This site asks a binder to cover nonpolar side chains that lie mostly on loops, while accommodating the charged residues beside them. Leucines, isoleucines and prolines offer surface to bury, but nearby arginines, a glutamate and exposed backbone groups need polar partners or access to water. The target is NleG8, a type III secretion effector from Enterobacteriaceae.

Target sequence: MEEQLDRLFPSRVSAGVQGVLGKIDACLFATEPTGFQIPGVHLTCPITLNIPERGVFARTSLQSDVRCLYDSTALKELVSRRLPHPISREAITAAHIVPKEQCHFDPEKGAFIHSASQ

Starting design, a helical minibinder of 67 residues: SNEYMREGKETLKEARELAEKGESRGARRKYAEAAKLFFKALMEEELSPEEMESVYDSAAEIHREAQ

Structure prediction before any mutation:
Amino acid sequence: MEEQLDRLFPSRVSAGVQGVLGKIDACLFATEPTGFQIPGVHLTCPITLNIPERGVFARTSLQSDVRCLYDSTALKELVSRRLPHPISREAITAAHIVPKEQCHFDPEKGAFIHSASQ
Amino acid sequence: SNEYMREGKETLKEARELAEKGESRGARRKYAEAAKLFFKALMEEELSPEEMESVYDSAAEIHREAQ
Repeated sequence: MEEQLDRLFPSRVSAGVQGVLGKIDACLFATEPTGFQIPGVHLTCPITLNIPERGVFARTSLQSDVRCLYDSTALKELVSRRLPHPISREAITAAHIVPKEQCHFDPEKGAFIHSASQ
Repeated sequence: SNEYMREGKETLKEARELAEKGESRGARRKYAEAAKLFFKALMEEELSPEEMESVYDSAAEIHREAQ
């Protein structure tokens, strides 16, 4: 299994799985769509295409400031199996995981971005 | 043994057919179902390297098409 994954995804990185899982656990929250006061399409996980019951904000790519709400279970499964992100093909790292307090919805971009007060 | 993979492909085909007919809500529901099936295939089935690449390609296509 792991040798096949290395051939298929040679750029993936196998470091700090426990650290990434720990950060997901620390940052996940029960998703309450009405509490965000934004259209639900912006709360949809890019992997599952559903609003997660327990979500976690993450960057799809480290090359972007955009944050999406991910289904925490789906994200943890990918990390546990050292599989790359299905959309960006990047290895999922702690740098991808963002506390919700650092996420700000920008209506002009229609997306969550890094907090402007940082 | 690759039941989720096969169901995912069939469901994706259904999603595309509904999208072509302009049935956007039904299409999105089928895209979401297909995405879940491919995710289950990745997690629960013994996929060859070629099949895993196909799943990743399909996930990217679903992401683009379901917007």

All structures here are computed predictions, and all outcomes are assessments of those modelled interfaces, with nothing measured.

At the start, the binder's second helix places Ala32 against target Leu49, Phe39 against target Ile47, Ala74 and Leu78, Leu42 against target Leu83, and Met43 against target Glu77 and Arg81. From the third helix, Met52 meets target Leu8, while Tyr56, Asp57 and His63 engage the target loop from Pro84 to Arg89. This design is the first baseline, and a candidate takes its place only by outperforming it.

The first candidate combines Ala32→Leu and Leu42→Glu in the second helix, where the original residues rest on target Leu49 and Leu83, respectively. It underperforms in silico. No reliable binding pose emerges, so the cause is uncertain: leucine may crowd position 32, or glutamate may bring an unwelcome charge to a nonpolar patch.

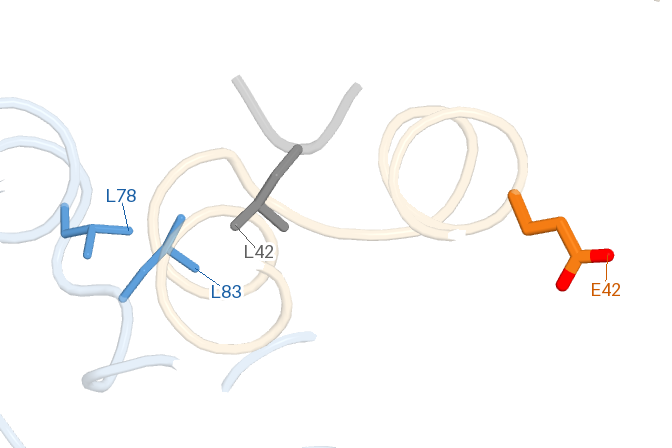
Leu42→Glu is overlaid on the baseline pose near target Leu78 and Leu83, with the old side chain gray, the new one orange and target residues blue. Each close-up shows one of several predicted models, with close polar atoms joined by dashes; the description keeps to bonds found in a majority of the models.

Leu47→Tyr changes a binder loop and Glu53→Arg the third helix, at positions with no consistent target contact. The result is a predicted loss, and the binder cannot be placed with confidence. One possibility is repulsion between the new arginine and nearby target Arg89.

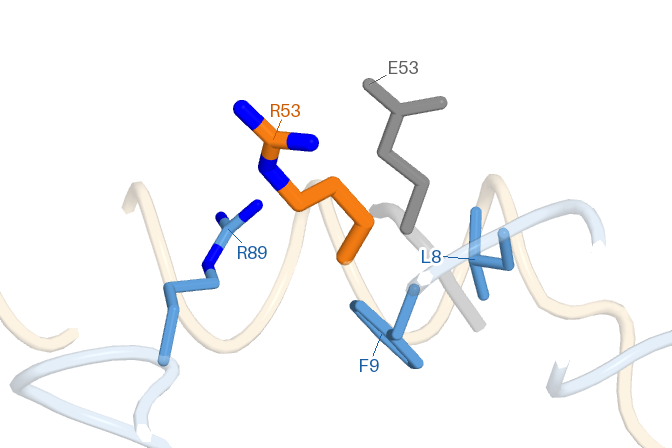
Glu53→Arg is superimposed on the baseline pose beside target Leu8, Phe9 and Arg89.

Tyr31→Val and Pro49→Val replace a second-helix residue that grazes target Leu49 and a third-helix residue that grazes target Gln4. The pair is predicted to be deleterious. The modelled pose is unreliable, and such faint original contacts do not explain the loss.

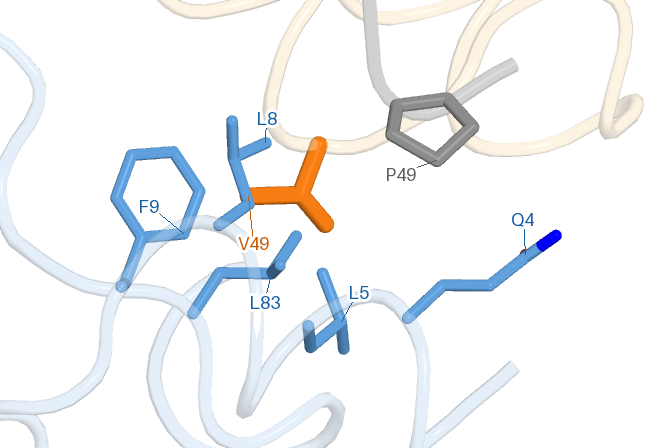
Pro49→Val is laid onto the baseline pose with target Gln4, Leu5, Leu8, Phe9 and Leu83.

The next candidate carries Arg28→Tyr in the second helix and Ala60→Tyr in the third. Arg28 only brushes target Thr44 and Leu49, as Ala60 does target Ile87. This candidate outperforms in silico and becomes the baseline. Tyr28 lies against target Leu49, which the binder's unchanged Ile62 now also contacts, while Tyr60 lightly touches target Pro86 and Ile87. Better burial of that leucine is a plausible reason, since an aromatic ring suits it more than a charged group does, but neither replacement is tested alone.

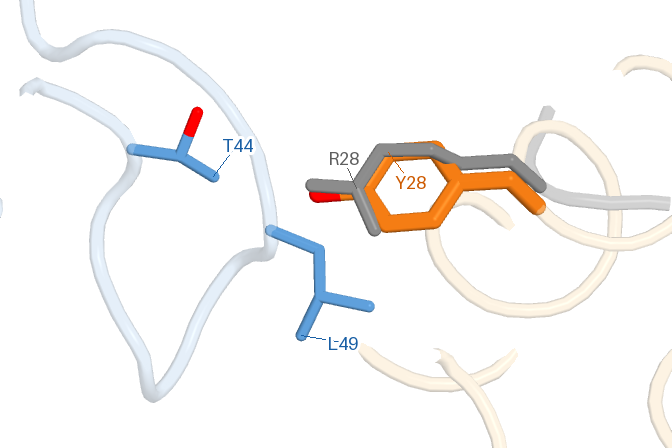
Arg28→Tyr is shown with target Thr44 and Leu49.

Asn2→Arg alters a residue near the binder's amino terminus that has no stable target partner, and Phe39→Leu removes the ring lying against target Ile47, Ala74 and Leu78. The predicted gain is large, and both replacements are carried forward. Leu39 keeps target Ala74 and Leu78 but gives up target Ile47, Arg2 finds no partner, and binder Leu42 eases away from target Leu83. These reduced contacts do not explain the gain. Leucine may let the helix seat more comfortably, although a contribution from Arg2 cannot be excluded.

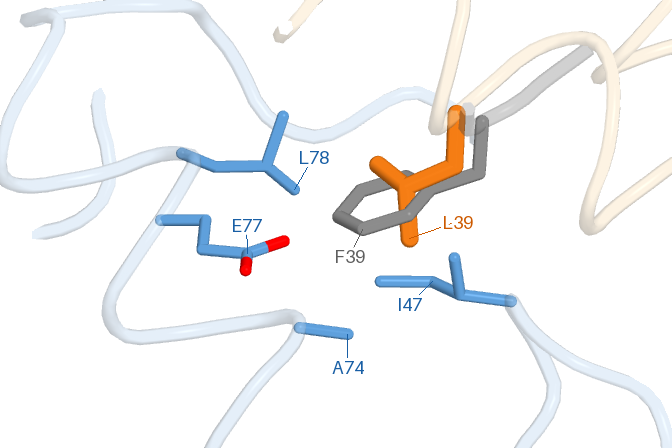
Phe39→Leu appears among target Ile47, Ala74, Glu77 and Leu78.

Tyr28→Trp, Lys36→Leu and Tyr56→Asp come together. Tyr28 covers target Leu49 and now hydrogen-bonds to its backbone, while Lys36, further along the second helix, skims target Thr48 and Asn50. Tyr56 hydrogen-bonds to the backbone of target Pro84 and lies against target Pro84, Pro86 and Arg89. The combination is expected to reduce affinity sharply, and it yields no dependable pose. Aspartate is probably too short and polar to stand in for Tyr56, though the other replacements may share the blame.

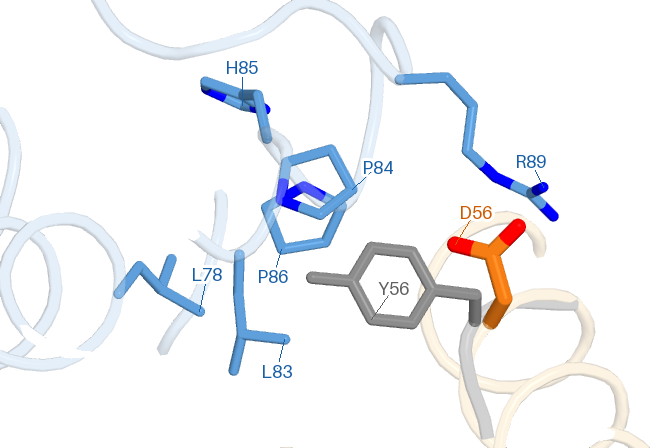
Tyr56→Asp is overlaid on the baseline pose with target Leu78, Leu83, Pro84, His85, Pro86 and Arg89.

Lys36→Arg and Leu42→Ser both affect light contacts of the second helix, the lysine's with target Thr48 and Asn50 and the leucine's with target Arg81 and Leu83. A large predicted loss follows, with no trustworthy placement of the binder. The old contacts hardly account for it. Serine removes nonpolar bulk and favors helices less than leucine does, so the binder's own structure may suffer.

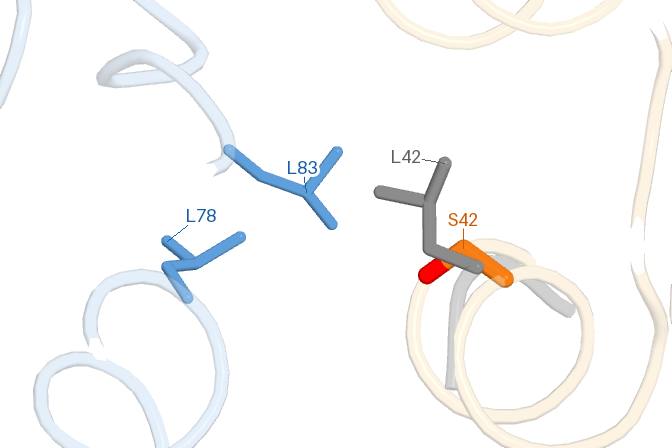
Leu42→Ser is superimposed on the baseline pose near target Leu78 and Leu83.

Another candidate joins Glu10→Arg in the first helix to Ala59→Met and Glu61→Asp in the third. Neither glutamate engages the target consistently, and Ala59 only just reaches target Pro86. The set is predicted to be beneficial, and all three enter the baseline. Met59 settles against target Pro86, and binder Ala66 gains contact with target Leu49, while Arg10 and Asp61 have no steady partners. Methionine filling space beside the proline is the most direct explanation, though its effect is not isolated.

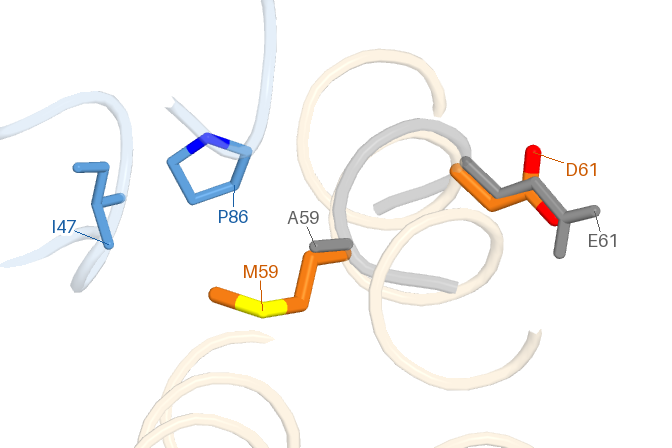
Ala59→Met and Glu61→Asp are shown with target Ile47 and Pro86.

Met59→Val and His63→Trp change the third-helix residues resting on target Pro86 and Ile87, respectively. This candidate underperforms the baseline in silico. Val59 still meets target Pro86, and Trp63 reaches target Pro46 as well as Ile87, but binder Ala66 loses target Leu49. The bulky indole may prop the end of the helix away, or the branched valine may fit the helix poorly.

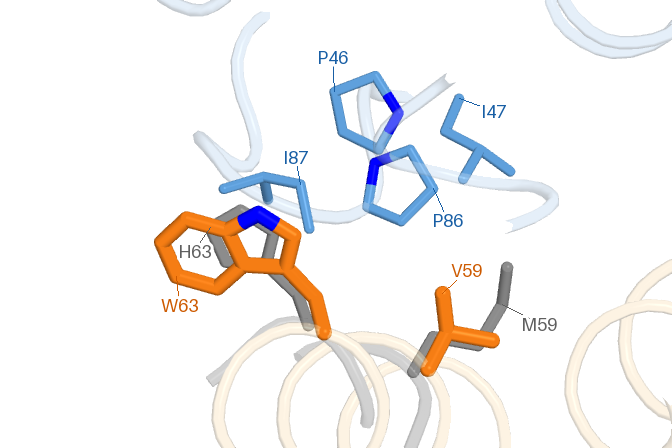
His63→Trp and Met59→Val appear with target Pro46, Ile47, Pro86 and Ile87.

Ala32→Leu is next combined with Leu39→Val and His63→Tyr. In the baseline, Ala32 sits at the edge of contact with target Thr48, Leu49 and Asn50, Leu39 meets target Ala74, and His63 meets target Ile87. The replacements are predicted to be strongly deleterious, and the pose becomes uncertain. Both candidates containing Leu32 fare poorly, which suggests limited room there, but valine may also be too short at position 39.

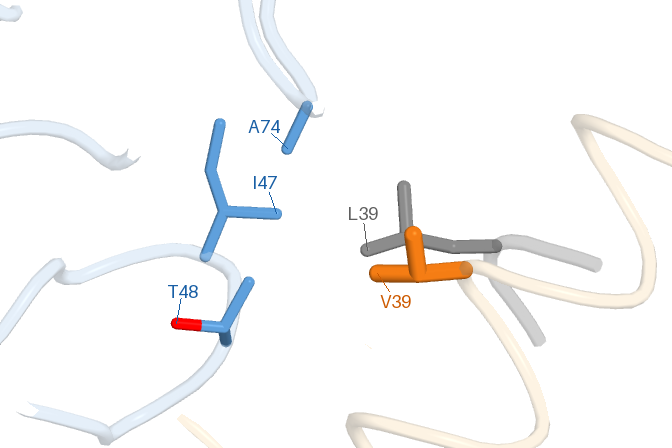
Leu39→Val is shown with target Ile47, Thr48 and Ala74.

Met59→Val and Ile62→Lys replace the third-helix side chains that cover target Pro86 and Leu49, respectively. Affinity is expected to fall substantially. Neither new residue holds a target contact, and the binder shifts: Tyr28 loses both its packing and its hydrogen bond with target Leu49, and Met43 leaves target Leu78. New contacts of Leu42 with target Arg81 and Tyr60 with target Pro86, plus a salt bridge from Asp61 to target Arg89, do not compensate. A charge beside target Leu49 plausibly drives the rearrangement, since the earlier Val59 candidate shows no such shift.

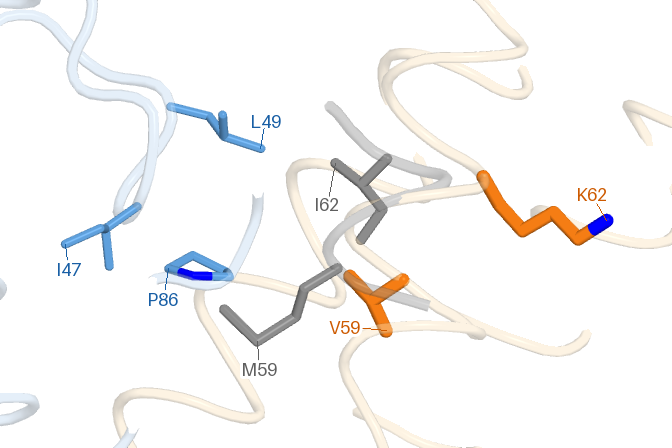
Met59→Val and Ile62→Lys are drawn with target Ile47, Leu49 and Pro86.

Glu53→Asp shortens a side chain that by now forms a salt bridge with target Arg89, while Met59→Trp and His63→Trp enlarge those on target Pro86 and Ile87. The candidate underperforms by a wide margin in silico. Trp59 contacts target Ile47, Leu78 and Pro86 and hydrogen-bonds to the isoleucine's backbone, and Trp63 contacts target Pro46 and Ile87. However, Asp53 scarcely reaches target Arg89, and binder Ala66 parts from target Leu49. The large rings may win local contacts at the expense of the fit along the helix.

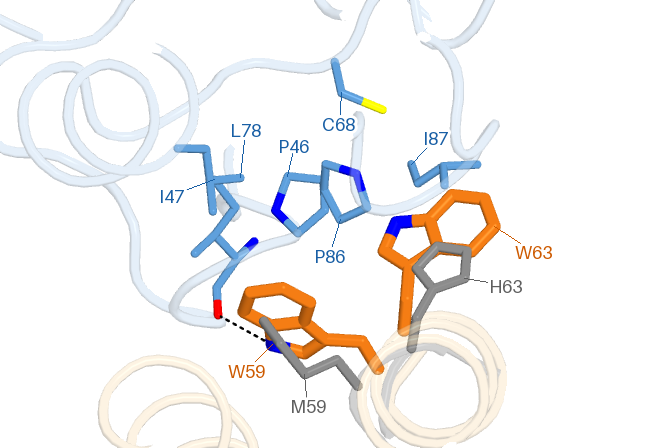
Met59→Trp and His63→Trp appear among target Pro46, Ile47, Cys68, Leu78, Pro86 and Ile87.

Ser24→Ala changes a second-helix residue without a regular target contact, and Tyr60→Leu changes one that now leans on target Ile87. The pair is predicted to be neutral, and the baseline stays. Ala24 remains unengaged and Leu60 keeps the isoleucine contact, suggesting that this contact does not require an aromatic ring.

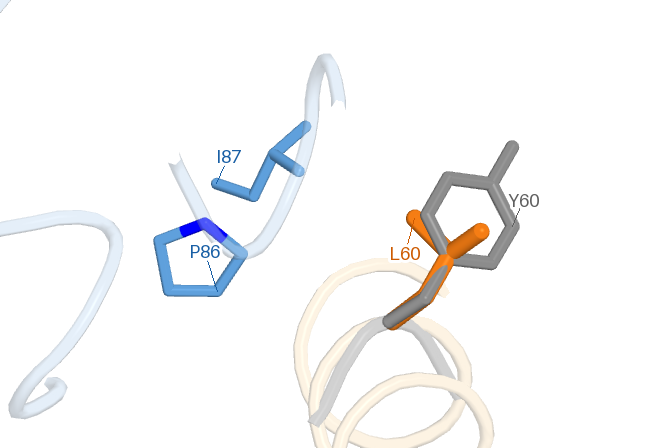
Tyr60→Leu is shown beside target Pro86 and Ile87.

Leu39→Gln, Glu53→Trp and His63→Leu act on the contact with target Ala74, the salt bridge to target Arg89 and the contact with target Ile87, in that order. The predicted loss is large, and no credible pose is found. Putting an amide against nonpolar surface and removing a charge pair could each be costly, but their shares cannot be separated.

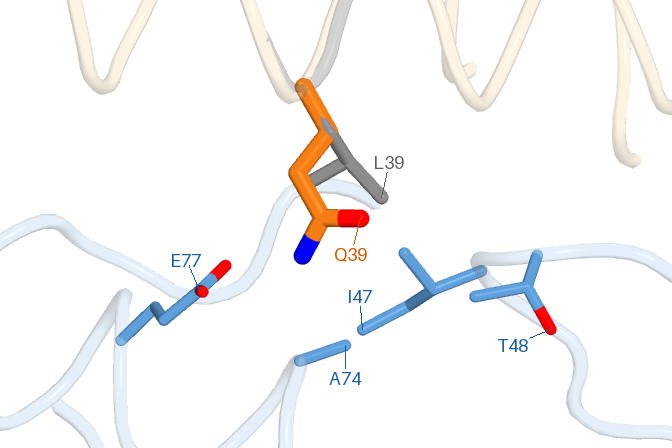
Leu39→Gln is laid onto the baseline pose with target Ile47, Thr48, Ala74 and Glu77.

Leu42→Met replaces a residue in marginal contact with target Leu78, Arg81 and Leu83, and Met59→Gln replaces the one on target Pro86. Together they are expected to reduce affinity. Met42 makes closer contact with target Leu83 and Gln59 stays on the proline, but binder Ala66 loses target Leu49. Glutamine has roughly the reach of methionine, so its polarity may be what suits this spot less well.

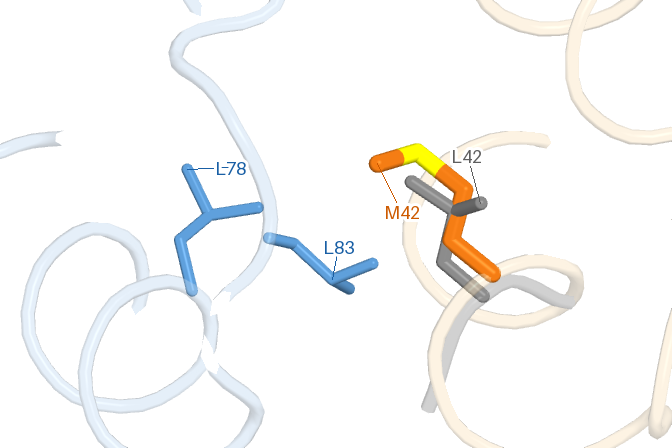
Leu42→Met is drawn with target Leu78 and Leu83.

Tyr56→Gln and Asp57→Val alter neighbors in the third helix. The tyrosine spans target Pro84, Pro86 and Arg89, and the aspartate forms a salt bridge with that arginine. The change is predicted to be highly deleterious. Gln56 preserves the proline contacts and the hydrogen bond to the backbone of target Pro84, but neither new residue engages target Arg89. Binder Met43 also loses target Leu78, and Ala66 loses target Leu49. The hydrogen bond is apparently not enough when both ring and charge are gone.

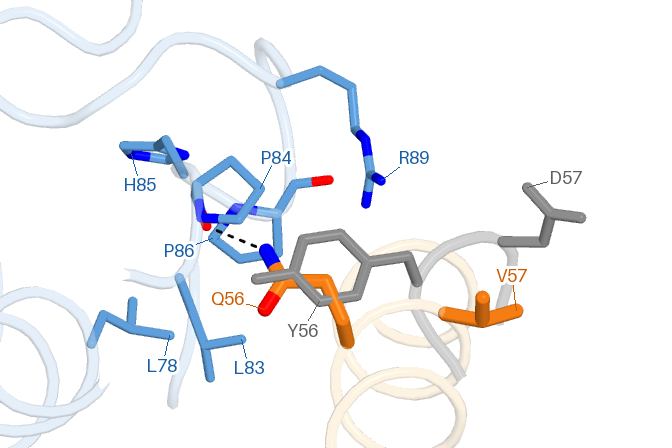
Tyr56→Gln and Asp57→Val appear with target Leu78, Leu83, Pro84, His85, Pro86 and Arg89.

Met43→Asn is paired with Tyr56→Phe. Met43 lies along target Glu77, Leu78 and Arg81, with a backbone hydrogen bond to the arginine, and Tyr56 has its ring on the target's proline-rich loop and a hydrogen bond to target Pro84. The outcome is a predicted loss. Asn43 touches and hydrogen-bonds to target Glu77 but gives up the other partners. Phe56 keeps the ring contacts and adds target Phe9, without the hydrogen bond. Either the shorter reach at position 43 or the missing hydroxyl could be responsible.

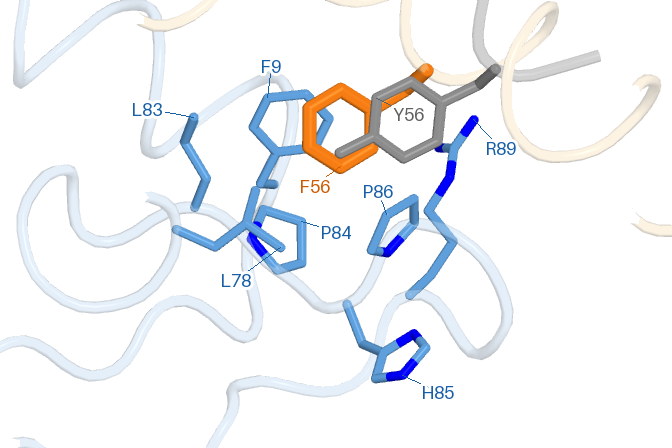
Tyr56→Phe is shown with target Phe9, Leu78, Leu83, Pro84, His85, Pro86 and Arg89.

Tyr28→Arg and Leu39→Phe restore starting residues, alongside Tyr60→Val. The outgoing side chains contact target Leu49, Ala74 and Ile87, respectively. In silico, the candidate underperforms. Arg28 merely brushes target Thr44 and Leu49, Phe39 spreads over target Ile47, Ala74, Glu77 and Leu78, and Val60 keeps target Ile87. Elsewhere, binder Met43 loses target Leu78, and Glu53 loses its salt bridge to target Arg89. This fits the idea that Tyr28 is useful and that phenylalanine disturbs the seating of the binder, without proving either.

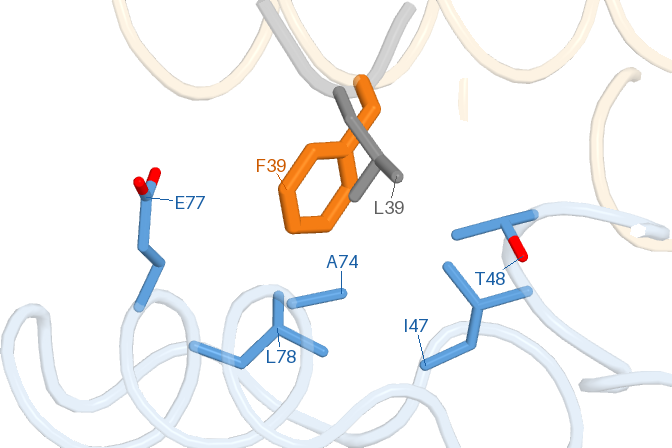
Leu39→Phe appears among target Ile47, Thr48, Ala74, Glu77 and Leu78.

Tyr31→Phe modifies a ring that grazes target Leu49, and Asp57→Ser replaces a salt-bridge partner of target Arg89. No appreciable change in affinity is predicted, so the baseline is retained. Phe31 grazes the same leucine, and Ser57 makes only faint contact with the arginine. The Asp57 salt bridge seems dispensable here, perhaps because binder Glu53 and Tyr56 still engage that arginine.

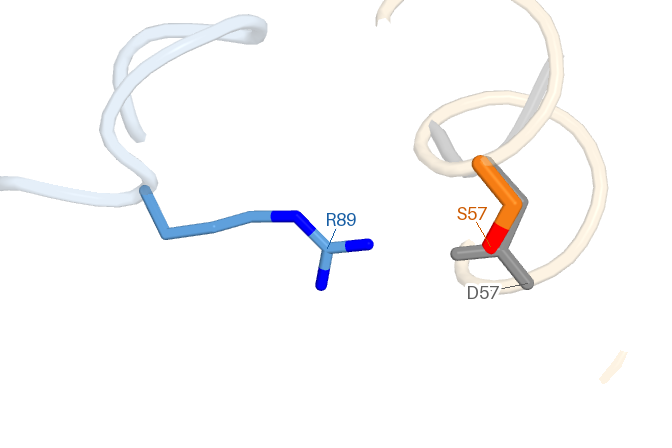
Asp57→Ser is shown with target Arg89.

The best design overall carries Asn2→Arg, Glu10→Arg, Arg28→Tyr, Phe39→Leu, Ala59→Met, Ala60→Tyr and Glu61→Asp. It far outperforms the starting design in silico, and its interface is predicted with confidence.

Its sequence: SREYMREGKRTLKEARELAEKGESRGAYRKYAEAAKLFLKALMEEELSPEEMESVYDSMYDIHREAQ

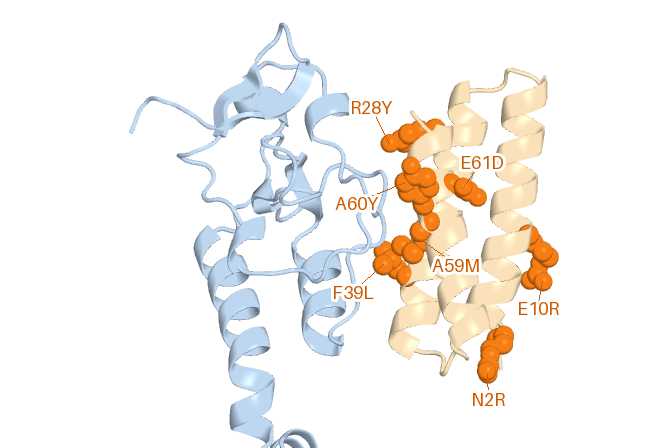
The whole final complex shows the target in pale blue and the binder in pale orange, with side chains that differ from the start as orange spheres.

The predictions favor a binder that covers both nonpolar loops of this site. Around target Leu49, they favor tyrosine at binder position 28, which offers a ring and a hydrogen bond to the target backbone, supported by nonpolar Ile62 and small Ala66. Along target Pro84 to Arg89, they favor the same dual chemistry from Tyr56, with flexible, nonpolar Met59 on target Pro86. Target Ile87 is covered by His63 and by position 60, where tyrosine and leucine appear comparable. Binder Glu53 and Asp57 pair with target Arg89, although serine is tolerated at position 57.

Against the target helix bearing Ala74, Glu77, Leu78 and Arg81, the preferred design has a medium-sized aliphatic residue, Leu39, and a long nonpolar one, Met43, while Met52 covers nearby target Leu83.

The predictions disfavor candidates with charge at binder position 62, glutamate or serine at 42, a nonaromatic polar residue at 56, leucine at 32, or tryptophan at 59 or 63. Each of these warnings is an inference from combined replacements. Larger side chains repeatedly add local contacts in candidates that underperform, so the modelled results favor keeping the whole interface seated, especially around target Leu49, over enlarging any one contact.